User: The target is Addiction module antidote protein.
Target sequence: MSEKLIPFDMAALLSSDEAISEYLSQVLSDGDTEEIIRALGHIARARGMTHIATESGLGRESLYKALSPGAKPRFDTVLRVIRALGVDLLVQPHAMTR
Starting antibody Fv, numbered sequentially along each chain: VH: EVQLVESGGGLVQPGGSLRLSCAASGFTDSSYHIHWVRQAPGKGLEWVARIKMNRGSARYADSVKGRFTISADTSKNTAYLQMNSLRAEDTAVYYCARPHEEFEGYLTPLHYWGQGTLVTVSS VL: DIQMTQSPSSLSASVGDRVTITCRASQDHPPNIPLPVAWYQQKPGKAPKLLIYWVKNLASGVPSRFSGSGSGTDFTLTISSLQPEDFATYYCQQYFFLPYTFGQGTKVEIK

Co-folded model of the target and the binder:
């Protein structure tokens, strides 16, 4: 059995809009769908799941399910969550890597 | 067994080019970052670049933007660092590194390191 | 970019001594945020080895004489009882903002 690293709560790093924006921007830039959903879950927990449910117009159970590991929420659900987090989505063309 | 092995270092003249390889083995995941970190002789560590292996997207330190290009070949589990327009200050041991597979891949420390490969830029 | 400044740049100590290395993060902009900080050990001719992550957590297989602490902009690595195998250079690192940045290093020499 390999020794496990101590788990840490990513939400503890996400105490400001600047930290949330930096984290989410890094994940959105090259994350897989699962990584993006997990990131939204961490941010929602940092802000408060009940608060995000209220602001997004989702039931609390629906929010937990939408942000659970392996979830595949509809894009309109994702947009409602993002808007409730208080960040803007911006689109930029890829640089020379394409 | 988990390993990262760099290769491709050597002596090159200023203005020249060199391509480094980082071969990863013993990992079962395919969705991870490989980072390049360099260390000039007698100096500290400097983060250079990272690439998301399965997506090929990359981020660079300002000191190398426009001159270095990182790429990936997922069929060989190998990342490459193409270094162009080399300067004397690029002389360093170049390490590749990655986070432990139990970390989420973002905001994570570098757990696995290769042995390093030396690049010397001199006339 | 966040600069990480280590102190001292070098030190000499005897086996059994308590050794303390400090690292200060620049946080001019953006506003102060909690930083995930790691500490690495590097022996001559070898790659760095992760000792501490998330400020205070020991990496797998690291002896308990190593400990990390800190908050805000000030972080500390402590070796409670220096051993001969602890001769190395130590680096702190922040890994929140890209580019990731390392301190300039602290060389620990054992007498």
């Amino acid at each position: 059995m390999s020794e496990k690293l101590i788990p840490f709560d990513m939400a503890a790093l996400l105490s400001s809009d600047e930290a949330i924006s930096e984290y989410l921007s890094q994940v959105l830039s090259d994350g897989d769908t699962e990584e993006i959903i997990r990131a939204l879950g961490h941010i929602a927990r940092a802000r408060g799941m009940t608060h995000i449910a209220t602001e997004s117009g989702l039931g609390r159970e629906s929010l937990y399910k939408a942000l659970s590991p392996g979830a595949k929420p509809r894009f309109d659900t994702v947009l409602r969550v993002i808007r409730a987090l208080g960040v803007d989505l911006l689109v930029q063309p890829h640089a020379m890597t394409r | 067994e988990v390993q990262l092995v760099e290769s491709g270092g050597g002596l090159v003249q200023p203005g020249g080019s060199l391509r480094l390889s980082c071969a990863a083995s013993g990992f079962t995941d395919s969705s991870y970052h490989i980072h390049w970190v360099r260390q000039a002789p007698g100096k500290g560590l400097e983060w250079v670049a990272r690439i998301k292996m399965n997506r090929g997207s990359a981020r660079y330190a300002d000191s190398v933007k426009g001159r270095f290009t990182i790429s990936a070949d997922t069929s060989k589990n190998t990342a490459y660092l193409q270094m162009n327009s080399l300067r004397a200050e690029d002389t360093a041991v170049y390490y590749c590194a990655r986070p432990h597979e139990e970390f989420e891949g973002y905001l994570t420390p570098l757990h696995y390191w290769g042995q390093g490969t030396l690049v010397t830029v001199s006339s | 970019d966040i600069q990480m400044t280590q102190s001292p740049s070098s030190l000499s100590a005897s086996v059994g001594d308590r050794v303390t290395i400090t690292c200060r993060a620049s946080q001019d902009h953006p506003p102060n945020i909690p930083l995930p900080v790691a500490w690495y050990q590097q022996k001559p001719g070898k790659a760095p080895k992760l000792l501490i992550y998330w400020v205070k957590n020991l990496a797998s297989g690291v002896p308990s004489r190593f400990s990390g602490s800190g908050s805000g902009t000030d972080f500390t690595l402590t070796i409670s009882s220096l051993q001969p195998e602890d001769f190395a250079t130590y680096y702190c690192q922040q890994y929140f903002f890209l580019p990731y940045t390392f301190g300039q290093g602290t060389k620990v020499e054992i007498k």

Advisor: Every structure and binding outcome here is predicted from a model, not measured.

User: The first swap is light-chain F97->K, in CDR-L3, where the phenylalanine rests against target E22. Is that favourable or unfavourable for binding?

Advisor: Neither; it looks neutral in the prediction, so the starting design stays the running best. Lysine also lies against E22, and its long chain may stand in for the ring.

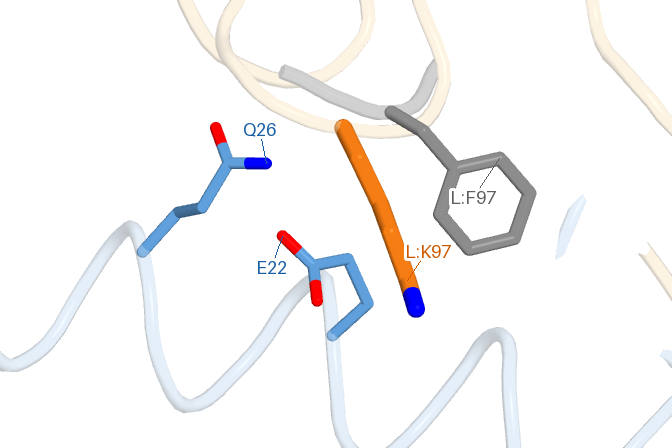
Light-chain F97->K with target E22 and Q26, showing the old side chain in gray, the new one in orange and target residues in blue. The close-ups each come from a single predicted structure, whose polar contacts are dashed; the discussion ignores those that don't recur across predictions.

User: Next come heavy-chain S57->A in CDR-H2 and Y106->L in CDR-H3. The serine grazes target S29 and D30. The tyrosine touches target Q26, V27 and E35, and hydrogen-bonds to D30 and the G31 backbone. Would this variant bind less well than the running best?

Advisor: No, it is predicted to bind better, and both swaps carry forward. L106 keeps Q26 and V27 but gives up the hydrogen bonds. A57 settles against D30, which gains a salt bridge from heavy-chain R50. A smaller nonpolar residue at 106 may fit more easily, though this round cannot separate the swaps.

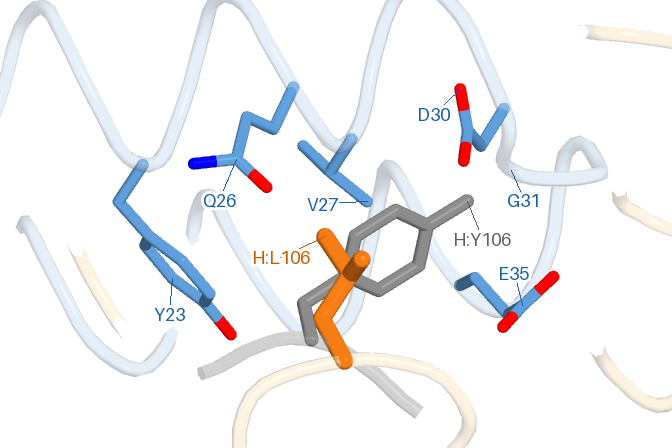
Heavy-chain Y106->L with target Y23, Q26, V27, D30, G31 and E35.

User: Heavy-chain R55, in CDR-H2, hydrogen-bonds to the backbone of target D30 and G31. Light-chain F96, in CDR-L3, nestles among target L13, A19, E22 and Y23. With R55->E and F96->L together, how would the binder fare?

Advisor: Likely on par with the running best, so neither is kept. Light-chain L96 retains only A19 and a backbone hydrogen bond to target Q26. E55 sits near the like-charged target D32, while heavy-chain K52 gains a salt bridge to D32. Gains and losses may cancel.

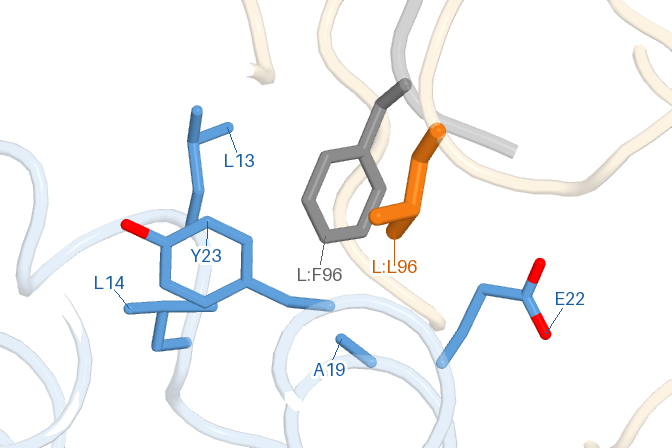
Light-chain F96->L with target L13, L14, A19, E22 and Y23.

User: Light-chain L98 leans on target Q26, and its backbone hydrogen-bonds to target E22. Is L98->V bad news for binding?

Advisor: No, the predicted news is neutral, and leucine stays. Valine preserves both interactions, so the shorter side chain seems to suffice.

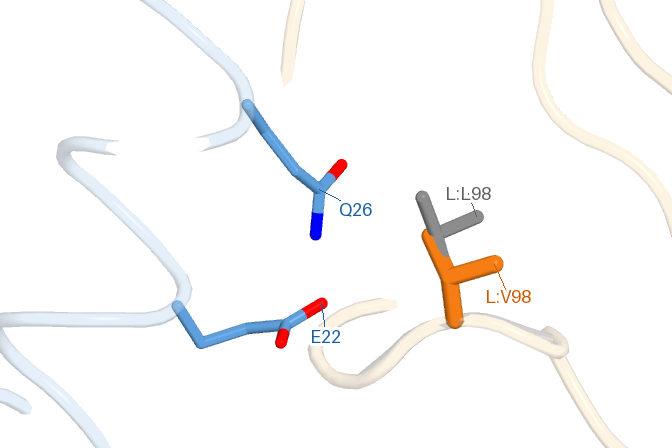
Light-chain L98->V with target E22 and Q26.

User: Heavy-chain G105, in CDR-H3, only brushes target E35. Is G105->K favourable or unfavourable?

Advisor: Unfavourable, by the prediction, so it is dropped. Lysine reaches E35 but forms no salt bridge, and heavy-chain L107 loses target L13. The long side chain may unsettle the loop without profiting from its charge.

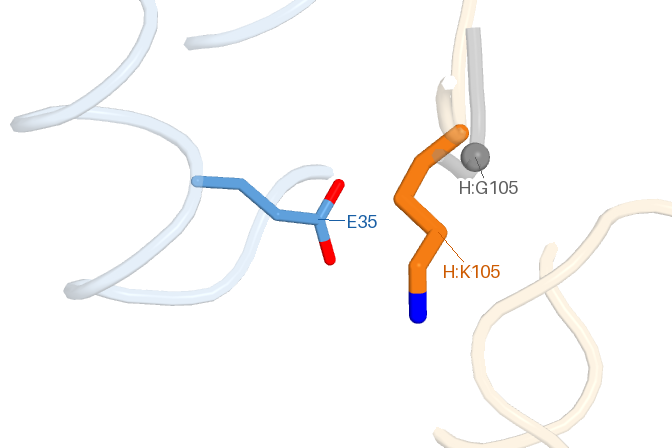
Heavy-chain G105->K with target E35.

User: Its neighbour, heavy-chain E104, forms a salt bridge with target R38. Would the E104->D variant bind less well?

Advisor: Yes, less well in the model, so glutamate stays. Aspartate keeps the bridge but holds its negative charge close to target E35. The shorter chain probably has less freedom to balance attraction against repulsion.

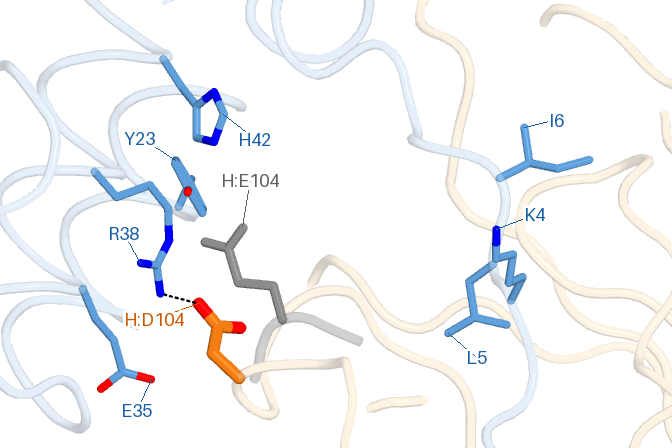
Heavy-chain E104->D with target K4, L5, I6, Y23, E35, R38 and H42.

User: Back to light-chain F96, among target L13, A19, E22 and Y23. Were the binder to carry F96->A, how would it fare?

Advisor: Likely far worse than the running best, and the swap is discarded. The model finds no reliable binding arrangement, so there are no new contacts to read. A methyl group presumably leaves this largely nonpolar pocket unfilled.

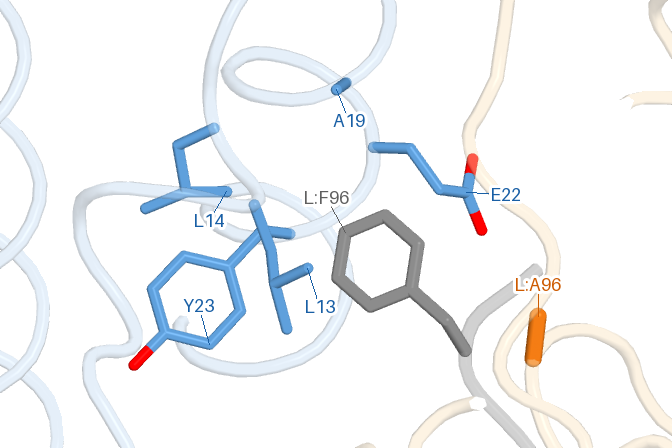
Light-chain F96->A with target L13, L14, A19, E22 and Y23.

User: Is light-chain F97->L, replacing the ring against target E22, bad news?

Advisor: Yes, predicted binding suffers, and the swap is left behind. Leucine still touches E22, but hydrogen bonds vanish between the light-chain L98 backbone and E22, and between light-chain Y100 and target Q26. A branched side chain may seat the loop differently from a flat ring or flexible lysine.

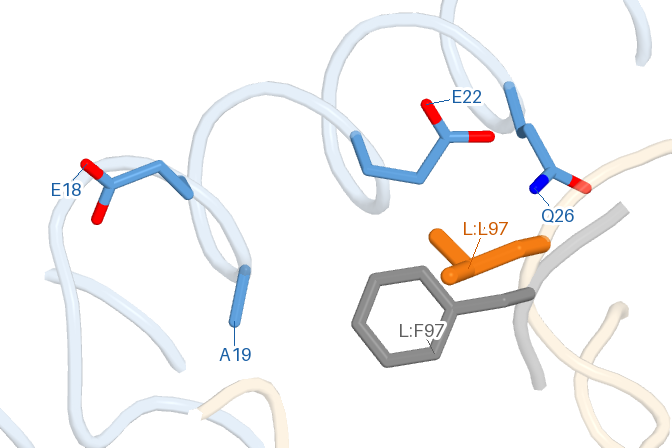
Light-chain F97->L with target E18, A19, E22 and Q26.

User: At that same contact with target E22, is light-chain F97->I favourable or unfavourable?

Advisor: It is predicted to be unfavourable, so phenylalanine remains. Isoleucine touches E22, yet the same neighbouring hydrogen bonds disappear. Shape seems to matter more here than being hydrophobic.

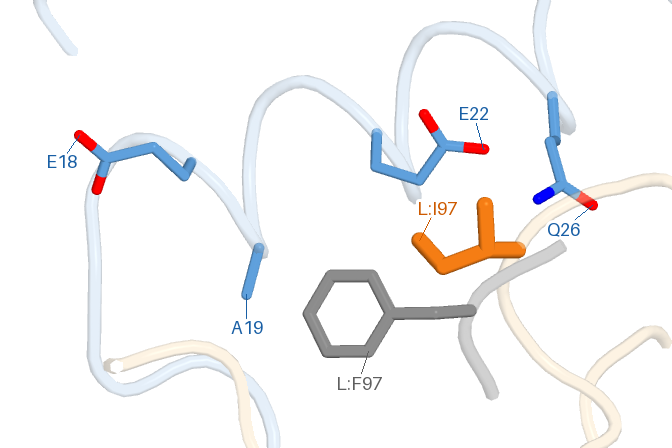
Light-chain F97->I with target E18, A19, E22 and Q26.

User: Heavy-chain R55 hydrogen-bonds to the backbone of target D30 and G31. Would R55->T bind less well than the running best?

Advisor: No, the model has it binding better, and it joins the running best. Threonine keeps the bond to the D30 backbone and touches target D32, which heavy-chain K52 and N54 now engage too. A compact polar residue may let CDR-H2 close in on this acidic stretch.

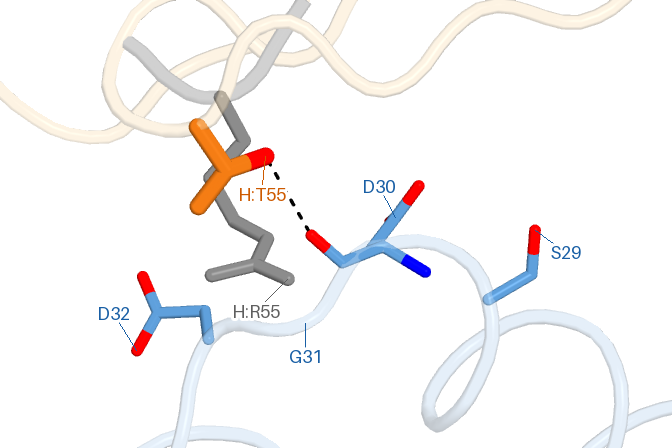
Heavy-chain R55->T with target S29, D30, G31 and D32.

User: Heavy-chain S31, in CDR-H1, skims target D32 and E35, while light-chain L98 meets target E22 and Q26. How would the binder fare with S31->A and L98->R?

Advisor: Likely far worse, so both are dropped. A31 still skims D32, and R98 forms a salt bridge with E22. But the antibody sits differently, and heavy-chain E101 and E102 lose their backbone hydrogen bonds to target K4 and L5. That loss may outweigh the bridge; neither swap can be blamed individually.

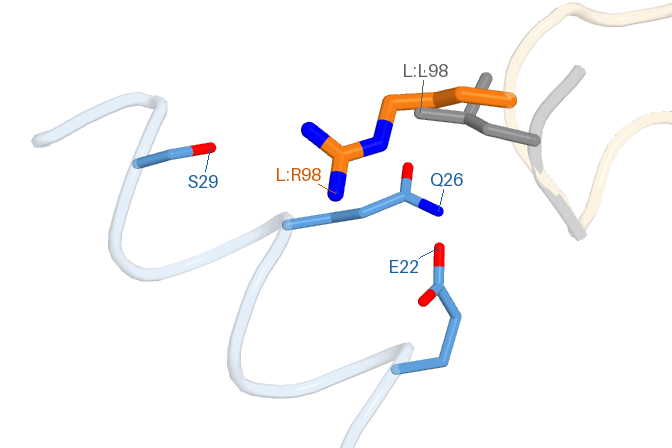
Light-chain L98->R with target E22, Q26 and S29.

User: Light-chain F96 fills the pocket around target L13 and Y23, and F97 lies on target E22. Are F96->T and F97->R together bad news?

Advisor: Yes, predicted binding suffers badly, and neither is kept. R97 forms a salt bridge with E22, but T96 retains only its backbone bond to target Q26. The antibody moves, again losing backbone bonds to target K4 and L5. The alanine result makes the emptied pocket a plausible cause, though arginine may contribute.

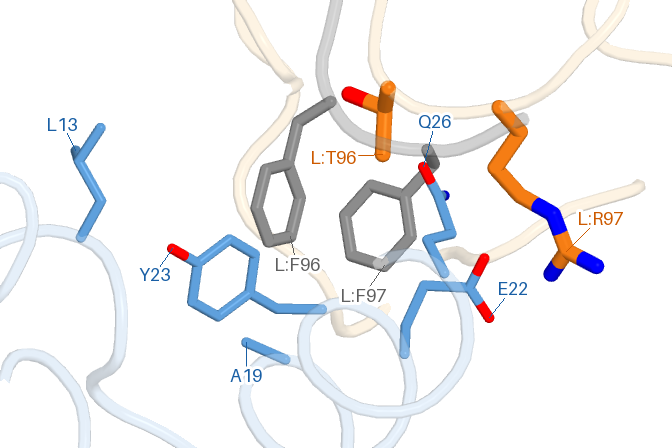
Light-chain F96->T and F97->R with target L13, A19, E22, Y23 and Q26.

User: Heavy-chain G105 has no consistent target contact in the running best. Is G105->P favourable or unfavourable?

Advisor: Favourable, according to the model, and it carries forward. Proline rests on target E35, heavy-chain E104 gains a hydrogen bond to target H42, and heavy-chain Y32 gains one to target K4. Unlike lysine, proline is compact and restricts the backbone, which may hold CDR-H3 in a suitable shape.

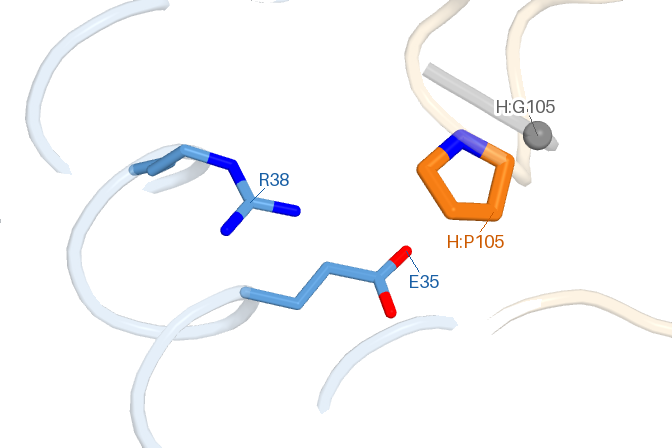
Heavy-chain G105->P with target E35 and R38.

User: Heavy-chain L106 sits against target Y23, Q26 and V27. Would L106->Y, restoring the original residue, bind less well?

Advisor: Yes, far less well in the prediction, so leucine stays. Tyrosine regains its hydrogen bonds to target D30 and the G31 backbone, but the antibody repositions, and heavy-chain D29 and Y32 release target K4. The larger ring probably fits only at the expense of other contacts. This supports leucine in the present design, without settling what heavy-chain A57 contributes.

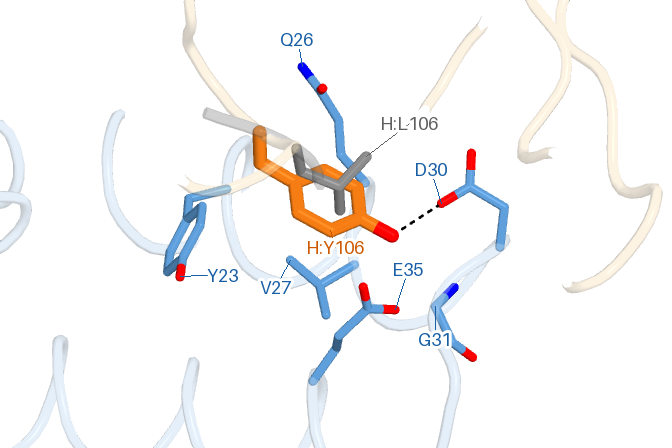
Heavy-chain L106->Y with target Y23, Q26, V27, D30, G31 and E35.

User: Light-chain I33, in CDR-L1, touches target L13, as does light-chain F96 in its pocket. How would I33->L with F96->E fare?

Advisor: Likely far worse than the running best; both are set aside. L33 meets target S16 instead, E96 loses target L13, E22 and Y23, and the whole binder sits differently. An acid probably suits neither the nonpolar pocket nor nearby E22, but the swaps' effects are entangled.

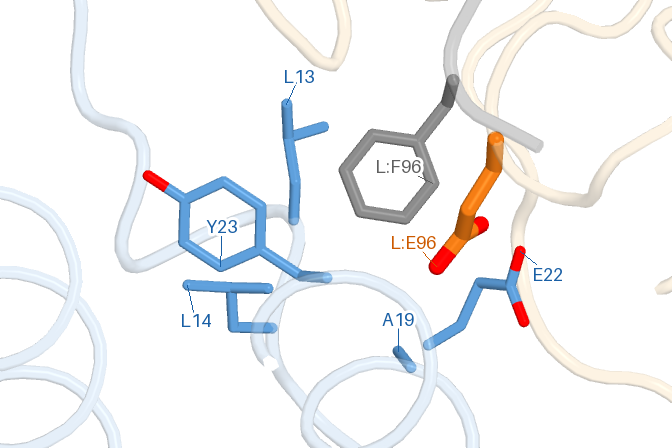
Light-chain F96->E with target L13, L14, A19, E22 and Y23.

User: Is light-chain F96->H, putting another ring among target L13, A19, E22 and Y23, bad news?

Advisor: Yes, predicted binding falls sharply, so phenylalanine stays. Histidine touches A19 and E22 and hydrogen-bonds to the A19 backbone, but loses L13 and Y23 as the antibody shifts. The pocket appears to need nonpolar bulk, which a smaller polar ring supplies poorly.

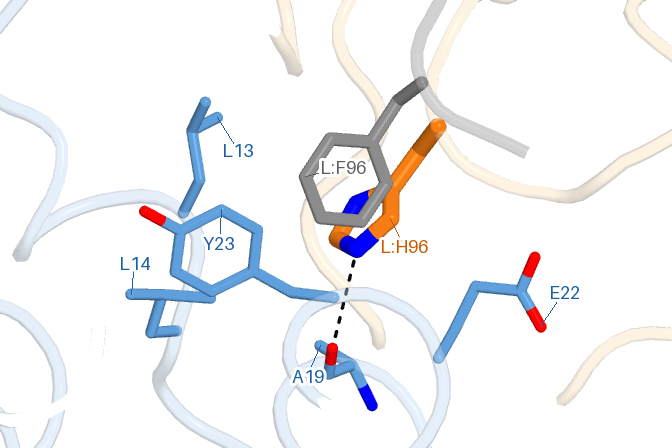
Light-chain F96->H with target L13, L14, A19, E22 and Y23.

User: Light-chain Y100, in CDR-L3, makes only glancing contact with target Q26. Is Y100->W favourable or unfavourable?

Advisor: Neither; the prediction looks neutral, and tyrosine stays. Tryptophan makes no lasting target contact, so its extra bulk seems to add nothing.

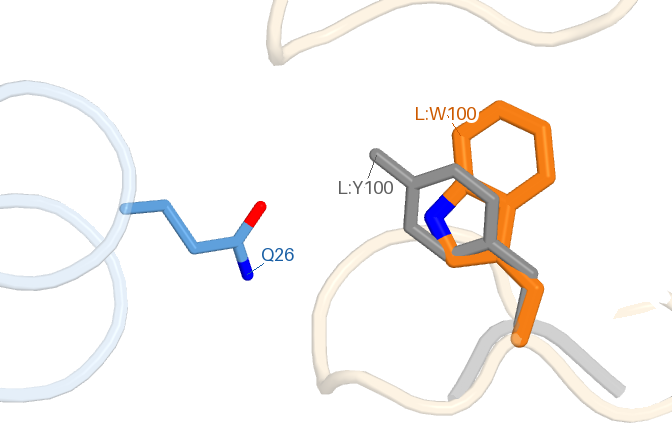
Light-chain Y100->W with target Q26.

User: Which design comes out best, and what does this target want?

Advisor: The best carries heavy-chain R55->T, S57->A, G105->P and Y106->L, with the light chain unchanged. It is predicted to bind far better than the start, with a confidently modelled interface.
Final sequence: VH: EVQLVESGGGLVQPGGSLRLSCAASGFTDSSYHIHWVRQAPGKGLEWVARIKMNTGAARYADSVKGRFTISADTSKNTAYLQMNSLRAEDTAVYYCARPHEEFEPLLTPLHYWGQGTLVTVSS VL: DIQMTQSPSSLSASVGDRVTITCRASQDHPPNIPLPVAWYQQKPGKAPKLLIYWVKNLASGVPSRFSGSGSGTDFTLTISSLQPEDFATYYCQQYFFLPYTFGQGTKVEIK

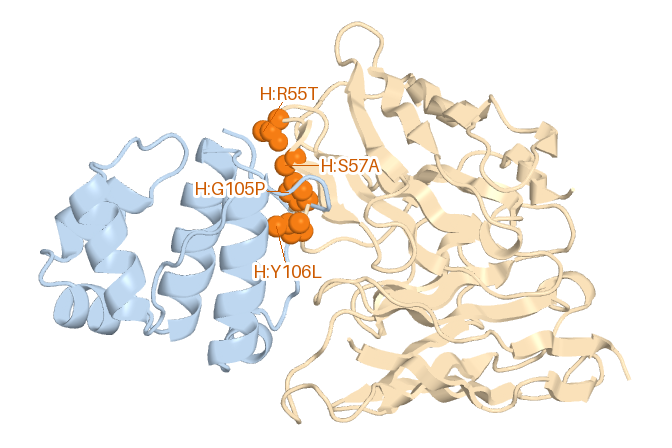
The final complex, with the target pale blue, the binder pale orange and side chains that differ from the start as orange spheres.

The predictions favour nonpolar bulk at light-chain 96, against target L13, A19, E22 and Y23. Phenylalanine serves, and leucine is tolerated in one paired swap. Light-chain 97 accepts phenylalanine or lysine beside target E22, and 98 accepts leucine or valine against target Q26.

In the heavy chain, they favour glutamate at 104 to reach target R38 and H42, proline at 105 against target E35, and leucine at 106 against target Y23, Q26 and V27. Compact, polar threonine suits 55, alongside heavy-chain R50 and K52, which pair with target D30 and E35.

They disfavour small or polar residues at light-chain 96, branched aliphatic ones at light-chain 97, and heavy-chain D104, K105 or Y106. Several of the largest predicted losses add a salt bridge or hydrogen bond while giving up the hold on target K4 or L5, so a new polar contact is worth judging by what the rest of the interface keeps.